Changes to a minibinder against a PepSY domain-containing protein

The target was a PepSY domain-containing protein from Alcanivoracaceae.

Target sequence: MGALSMPMAQADISVEDLHGVLERSAEYGFTYYKDIEIDDDGSAEIEGWLAGNAMAKVTFSAQGAVVEERTRGERERKHSMQQSDVRAAVQAAAGEGLTRVDDVQINRKNVIEVEGQTADGKDIDVRVQLGSFDIVKVDKDD

Starting binder: QPPPPPKKKDDLDDYARRLRKRLERLERMERKGNLSPENAVRLARLRARAKEVAAAMRKQKKQ

Structure prediction before any mutation:
Amino acid sequence: MGALSMPMAQADISVEDLHGVLERSAEYGFTYYKDIEIDDDGSAEIEGWLAGNAMAKVTFSAQGAVVEERTRGERERKHSMQQSDVRAAVQAAAGEGLTRVDDVQINRKNVIEVEGQTADGKDIDVRVQLGSFDIVKVDKDD
Amino acid sequence: QPPPPPKKKDDLDDYARRLRKRLERLERMERKGNLSPENAVRLARLRARAKEVAAAMRKQKKQ
Repeated sequence: MGALSMPMAQADISVEDLHGVLERSAEYGFTYYKDIEIDDDGSAEIEGWLAGNAMAKVTFSAQGAVVEERTRGERERKHSMQQSDVRAAVQAAAGEGLTRVDDVQINRKNVIEVEGQTADGKDIDVRVQLGSFDIVKVDKDD
Repeated sequence: QPPPPPKKKDDLDDYARRLRKRLERLERMERKGNLSPENAVRLARLRARAKEVAAAMRKQKKQ
């Protein structure tokens, strides 16, 4: 009971937030992702595609409720990530020291940019190639 | 002491883009009242960094 209301603080809170965000977004209907942004309170804004290539932008509260949603109609699914691609890119970024995820997006060159922080709070951006998930570039700022 | 902004145009443009993304995210949190004290310090630091980047970009365009 207590573990469900205010979960114990754990080392990978941002990683846990990402798992929850992906699960809730999939339940909402997202099948492909363009951009995932996670705020400090665990709320998330997701841009991506629903069934039938319907593109949407949805904001979820930290508790998983839909706060805002906009649909843009059918858009060709270019430069997109599946949920497994997001998870693989974040795992690759974790190997470079990223422990909190602020944003995951894919660009027109099919490079996934994972933006976040290291364990000691420094900003880190990791660029990962879609498909191979090879590290393209790592940028650290203090 | 933070590193100076990149000197090469493509690197400076990329740095500016990444900086703007982080600023926009933090400013949205500030407007929502969700900005933690740690992120308030980060926002102030990144705003100062943005002034440095803007100056570097102006210097590049003169050359």

All structures, and all gains and losses in binding described here, were computed rather than measured.

The first candidate was R22H+S36P+R42V+R45Y. Binder Arg22 had formed salt bridges with target Asp102, Asp123 and Asp125, Arg42 and Arg45 had also paired with Asp123, and Ser36 had grazed Asp40. For this combination, predicted binding was far lower. No reliable pose emerged, plausibly because three positive charges had left an acidic patch at once.

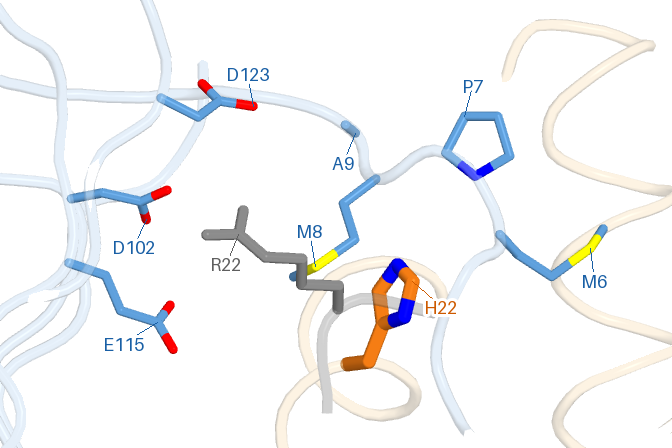
R22H near target Asp102, Glu115 and Asp123, with the old side chain gray, the new one orange and target residues blue. Throughout, dashed lines are the polar contacts of just the one model drawn; a bond that most other predictions lack is treated as absent in the text.

Next came Y15S+R28W+R45D+R49Q. Binder Arg28 and Arg45 had paired with target Glu37 and Asp123, while Tyr15 and Arg49 had brushed Asp141. The calculation suggested much poorer binding. The binder's placement was uncertain, though an aspartate facing target Asp123 could have turned attraction into repulsion.

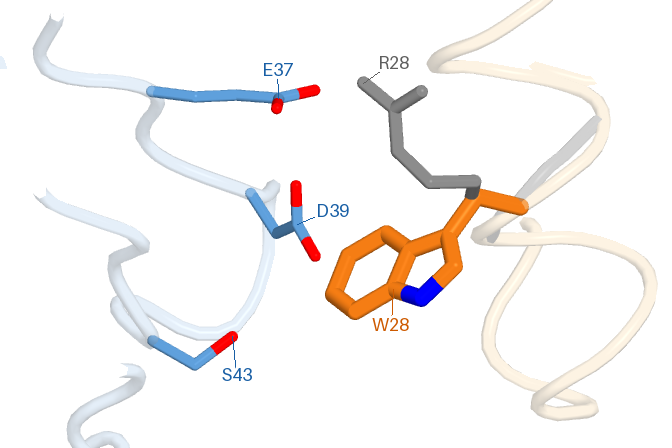
R28W laid onto the earlier pose, near target Glu37 and Asp39.

R28A+E38R replaced binder Arg28, the partner of target Glu37, and Glu38, which had skimmed Gly121. The computed verdict was unfavorable. Ala28 made no lasting contact, and Arg38 hydrogen-bonded to target Gln117 but lay against Arg100. Either the lost salt bridge or the neighboring positive charges could have been responsible.

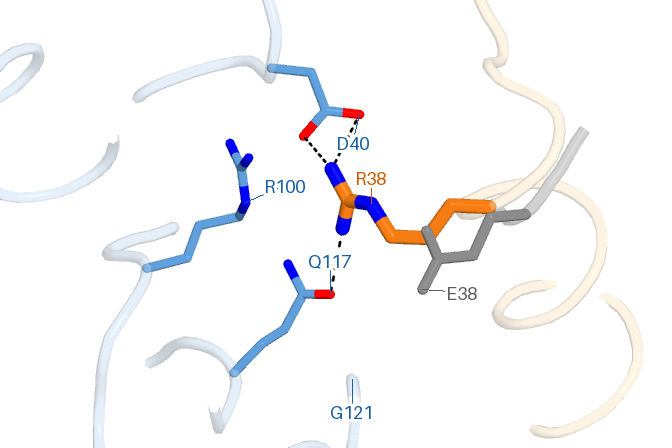
E38R near target Arg100, Gln117 and Gly121.

Before R17K+R42F, binder Arg17 had paired with target Glu113, and Arg42 had contacted Gln117, Asp123 and the Gly121 backbone. Following these changes, the binder was expected to bind far less tightly. It found no convincing pose. Lysine has less reach than arginine and phenylalanine lacks its charge and hydrogen bonds, so either may have contributed.

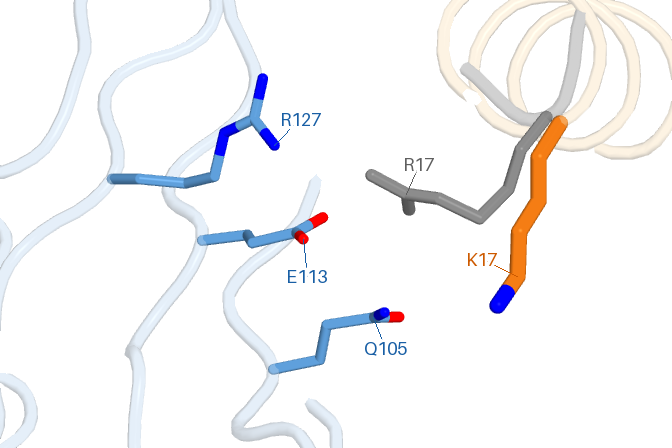
R17K laid onto the earlier pose, near target Glu113 and Arg127.

M29Q+N39S altered binder Met29, which had rested on target Asp39 and Asp40, and Asn39, which had hydrogen-bonded to Asp40. With both in place, the model outperformed the starting design, and they were kept. Gln29 still lay against target Asp39 and added a hydrogen bond to the Asp40 backbone, while Ser39 preserved the bond to Asp40. An amide may have suited this polar edge better than methionine did.

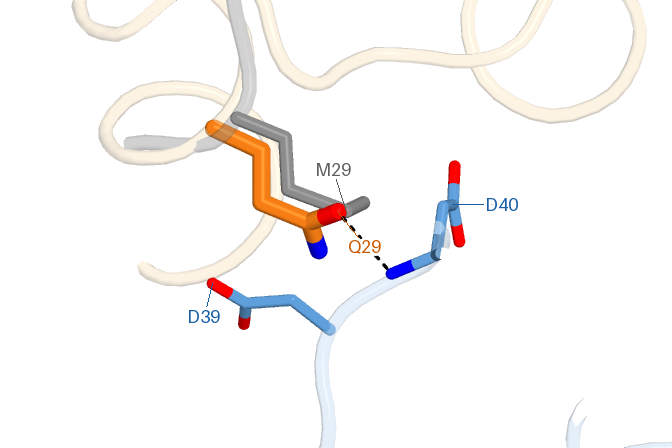
M29Q beside target Asp39 and Asp40.

D14E+R17M+R28M+L35Y followed. Binder Asp14, Arg17 and Arg28 had formed salt bridges with target Arg127, Glu113 and Glu37, respectively, and Leu35 had grazed Asp40. Predicted binding was far lower than for the best design so far. No dependable pose was found, perhaps because the methionines could not replace the arginines' charge pairs.

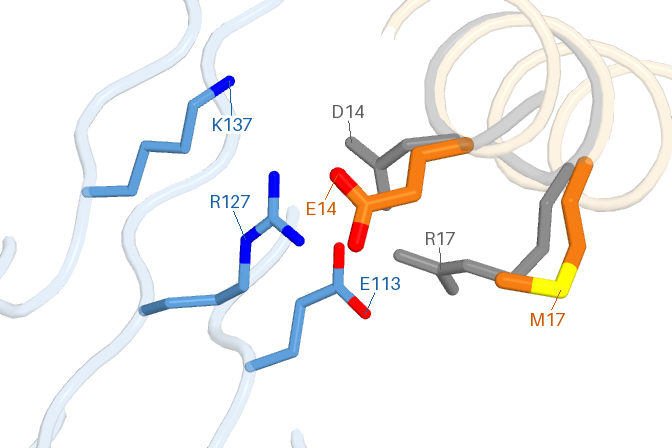
D14E and R17M laid onto the earlier pose, near target Glu113, Arg127 and Lys137.

D14E+Q29H changed binder Asp14, paired with target Arg127, and Gln29, which had contacted Asp39 and the Asp40 backbone. Modelling suggested much poorer binding. Net charge hardly changed, so side-chain length or shape may have mattered, but without a trustworthy pose the cause remained open.

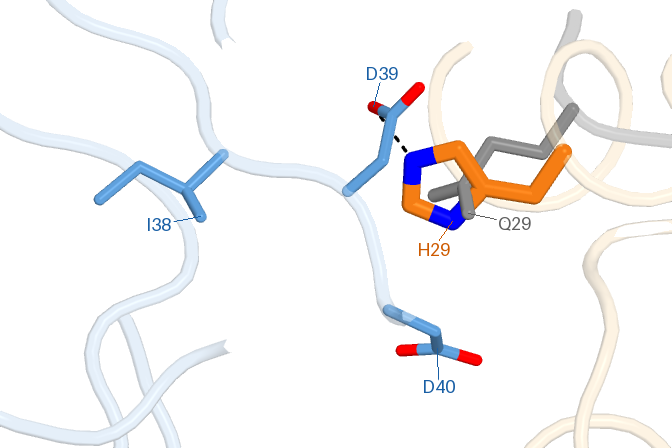
Q29H near target Ile38, Asp39 and Asp40.

In P3K+R28K, the outgoing binder Pro3 had brushed target Asp141 and Asp142, and Arg28 had paired with Glu37. The computed verdict was favorable, and this became the best design so far. Lys3 lay against target Asp142, while Lys28 paired with both Glu37 and Glu45. The extra salt bridge offered a likely explanation, although the added charge at position 3 could also have helped.

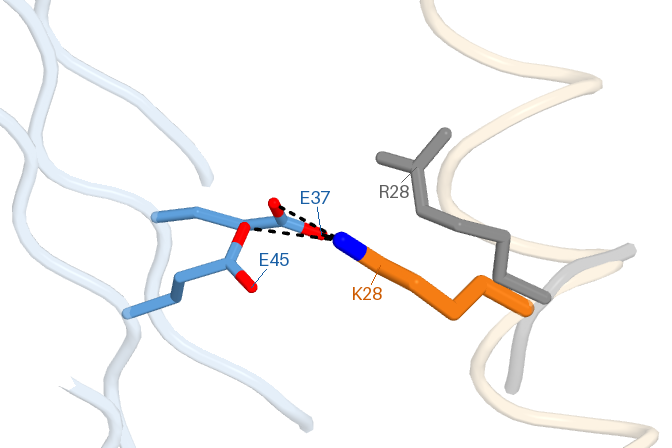
R28K with target Glu37 and Glu45.

K21I+R49K replaced binder Lys21, which had hydrogen-bonded to target Gln105 and paired with Glu113 and Glu115, and Arg49, by then without a stable contact. This candidate was expected to bind far less tightly. Ile21 only grazed target Glu115. Lys49 gained a salt bridge to Asp141, apparently too little to offset removing a charge from between the glutamates.

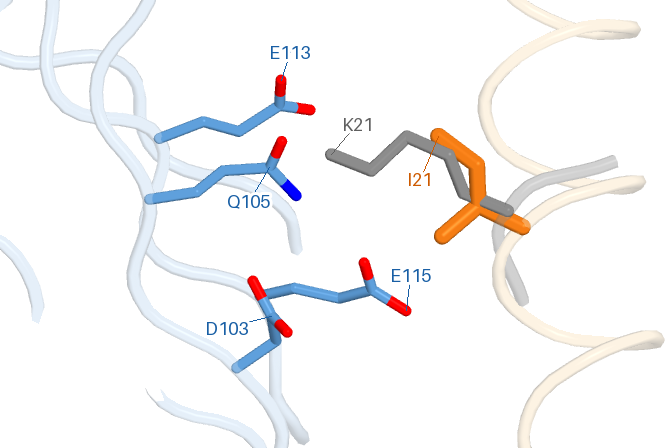
K21I near target Gln105, Glu113 and Glu115.

Y15L+K21R+N34L+L46Y changed binder Lys21 at that same site, along with Asn34, which had contacted target Asp39 and Asp41. Binder Tyr15 and Leu46 had only skimmed Asp141 and Asp123. With these changes, the model outperformed the best design so far and replaced it. Arg21 kept both salt bridges and lay against target Gln105, while Tyr46 packed against and hydrogen-bonded to Asp123, which Arg42 released. The new leucines made little or no contact, making Arg21 and Tyr46 the likelier contributors, though neither was tested alone.

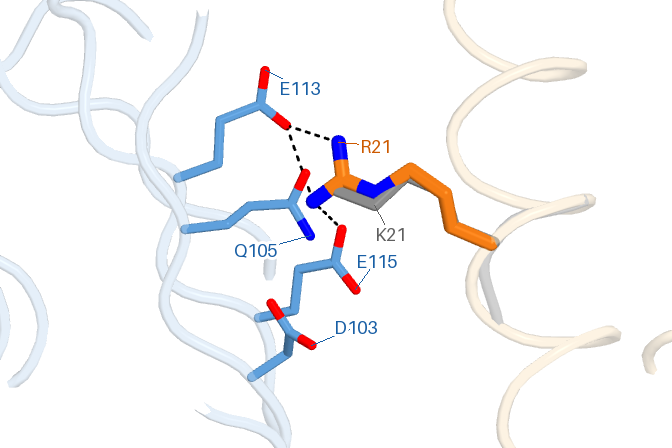
K21R near target Gln105, Glu113 and Glu115.

R21K+R42K exchanged binder Arg21, spanning target Gln105, Glu113 and Glu115, and Arg42, resting on Gln117. For this pair, predicted binding was lower. Lys21 retained both salt bridges, but Lys42 only brushed target Gln117 and Gly121. Arginine's broad, flat tip may have fitted better at one or both positions.

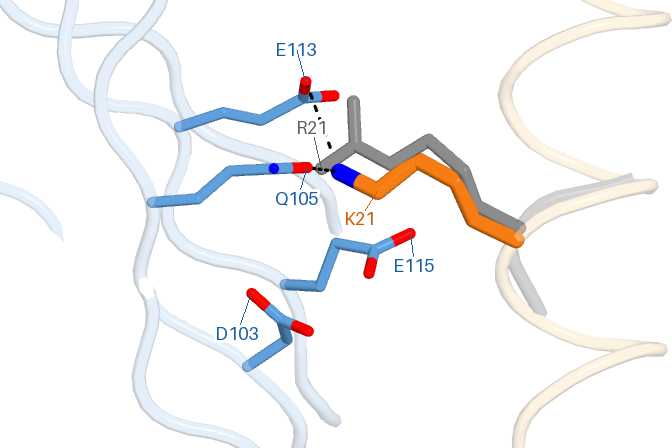
R21K near target Gln105, Glu113 and Glu115.

Then came R22Y+L34M. Binder Arg22 had paired with target Asp123 and Asp125 and hydrogen-bonded to the Gly116 and Ile124 backbone, whereas Leu34 had grazed Asp41. The calculation suggested much poorer binding. Tyr22 merely leaned on target Glu115, and binder Arg18 lost its bridge to Asp125. Met34 packed against Asp41, so the loss of Arg22's network was the more probable cause.

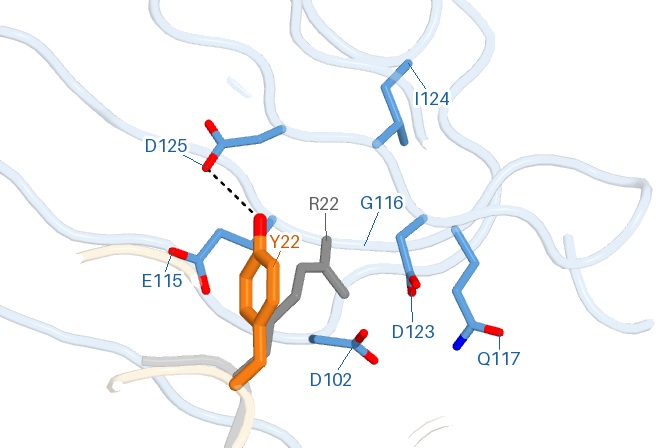
R22Y near target Glu115, Gly116, Asp123, Ile124 and Asp125.

K3Y+R21K altered binder Lys3, lightly touching target Lys140 and Asp141, and again Arg21, beside Gln105, Glu113 and Glu115. The computed verdict was unfavorable. Tyr3 skimmed target Asp142 and Lys21 kept its salt bridges, so the contacts explained little. A second decline involving R21K hinted at a preference for arginine, without isolating it.

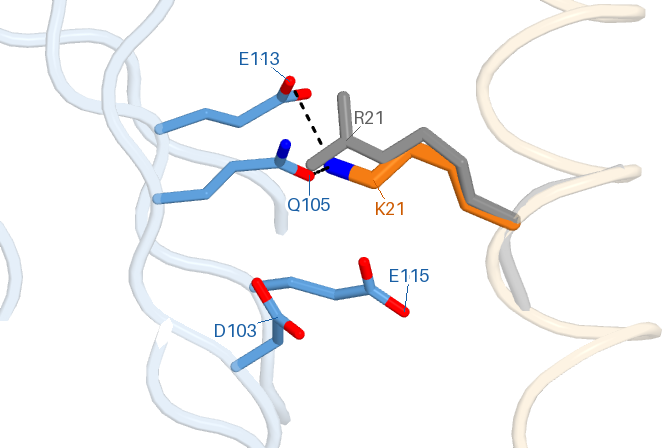
R21K with target Asp103, Gln105, Glu113 and Glu115.

D14R+R18P replaced binder Asp14, the partner of target Arg127, and Arg18, which had packed against and paired with Asp125 and Asp139. Following these changes, far weaker binding was expected. Both new residues made only glancing contact, and binder Arg17 and Arg45 lost their salt bridges too. Arg14 put a positive charge near a basic patch, and proline may have distorted the first helix.

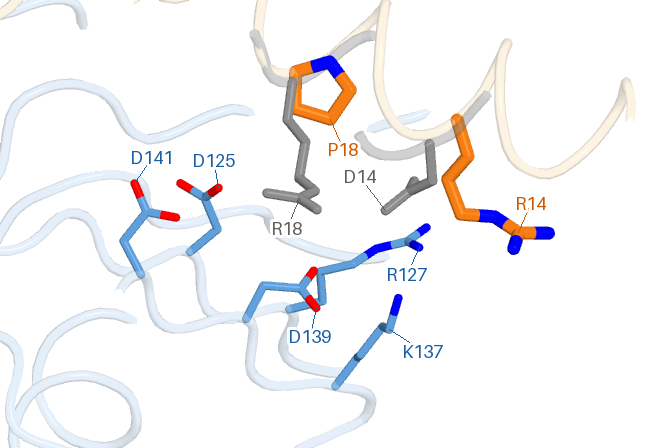
D14R and R18P near target Asp125, Arg127, Lys137 and Asp139.

R18T+R22K changed the two binder arginines sharing target Asp125, with Arg18 also reaching Asp139 and Arg22 reaching Asp123 and the backbone. With these in place, the model fell far short of the best design so far. Thr18 scarcely reached the target. Lys22 paired with target Glu115 and Asp125 but lacked the backbone hydrogen bonds, suggesting that reach and geometry mattered alongside charge.

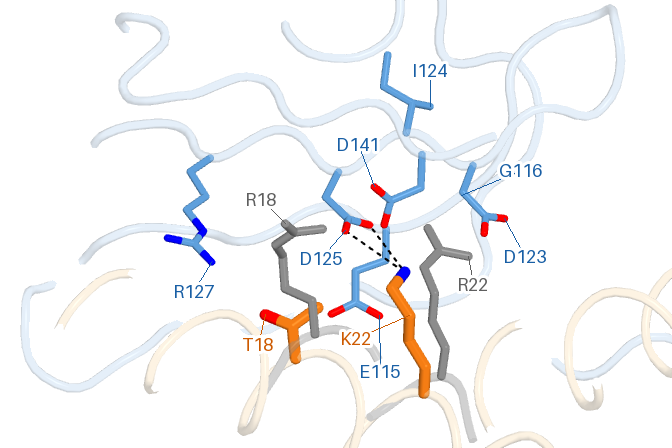
R18T and R22K near target Glu115, Asp123, Asp125 and Arg127.

K3M+R18I+R21K+R25Q altered the lightly engaged binder Lys3 and three arginines. Arg18 had paired with target Asp125 and Asp139, Arg21 with Glu113 and Glu115, and Arg25 with Asp103 and Glu115. For this set, predicted binding was far lower. No reliable pose remained, probably because so much positive charge had been removed.

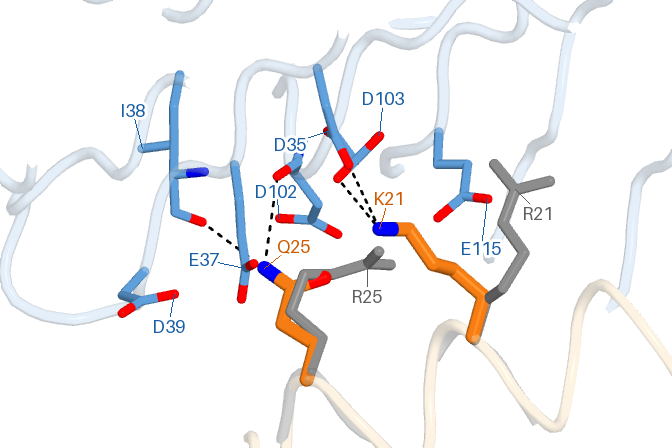
R21K and R25Q near target Glu37, Asp103 and Glu115.

The best design overall carried P3K+Y15L+K21R+R28K+M29Q+N34L+N39S+L46Y. It was predicted to bind far better than the starting design, with a confidently modelled interface.

Final binder: QPKPPPKKKDDLDDLARRLRRRLERLEKQERKGLLSPESAVRLARYRARAKEVAAAMRKQKKQ

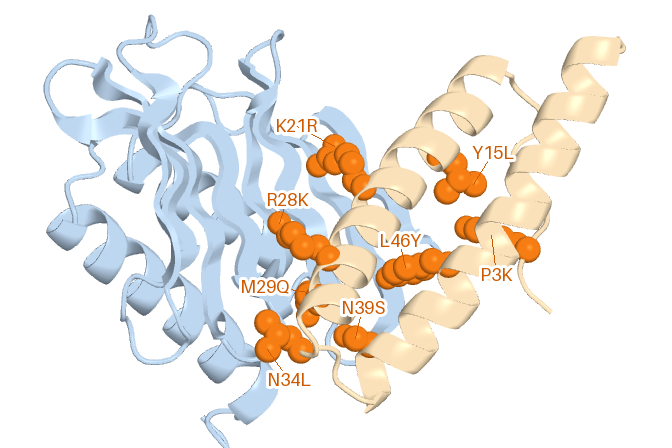
The final complex, with the target pale blue, the binder pale orange and side chains differing from the start as orange spheres.

The predictions favored a helix presenting long, positive side chains to the target's acidic strands. At the center were binder Arg18 against target Asp125 and Asp139, Arg21 against Glu113 and Glu115, and Arg22 against Asp123, Asp125 and the backbone. Binder Arg17, Arg25 and Lys28 extended that row, while Asp14 supplied the opposite charge for target Arg127. Around target Asp39 and Asp40, the models favored neutral hydrogen-bonding residues, namely binder Gln29, Ser36 and Ser39. On the second helix, binder Arg45 and Tyr46 met target Asp123, and Arg42 rested on Gln117.

The predictions argued against neutral or acidic replacements for these positive residues, proline within the first helix, and positive charges facing target Arg100 or Arg127. Even lysine was no sure substitute for arginine, appearing in an improved candidate at position 28 but not at 17, 22 or 42. Because every candidate combined changes, these preferences for individual positions remained inferences.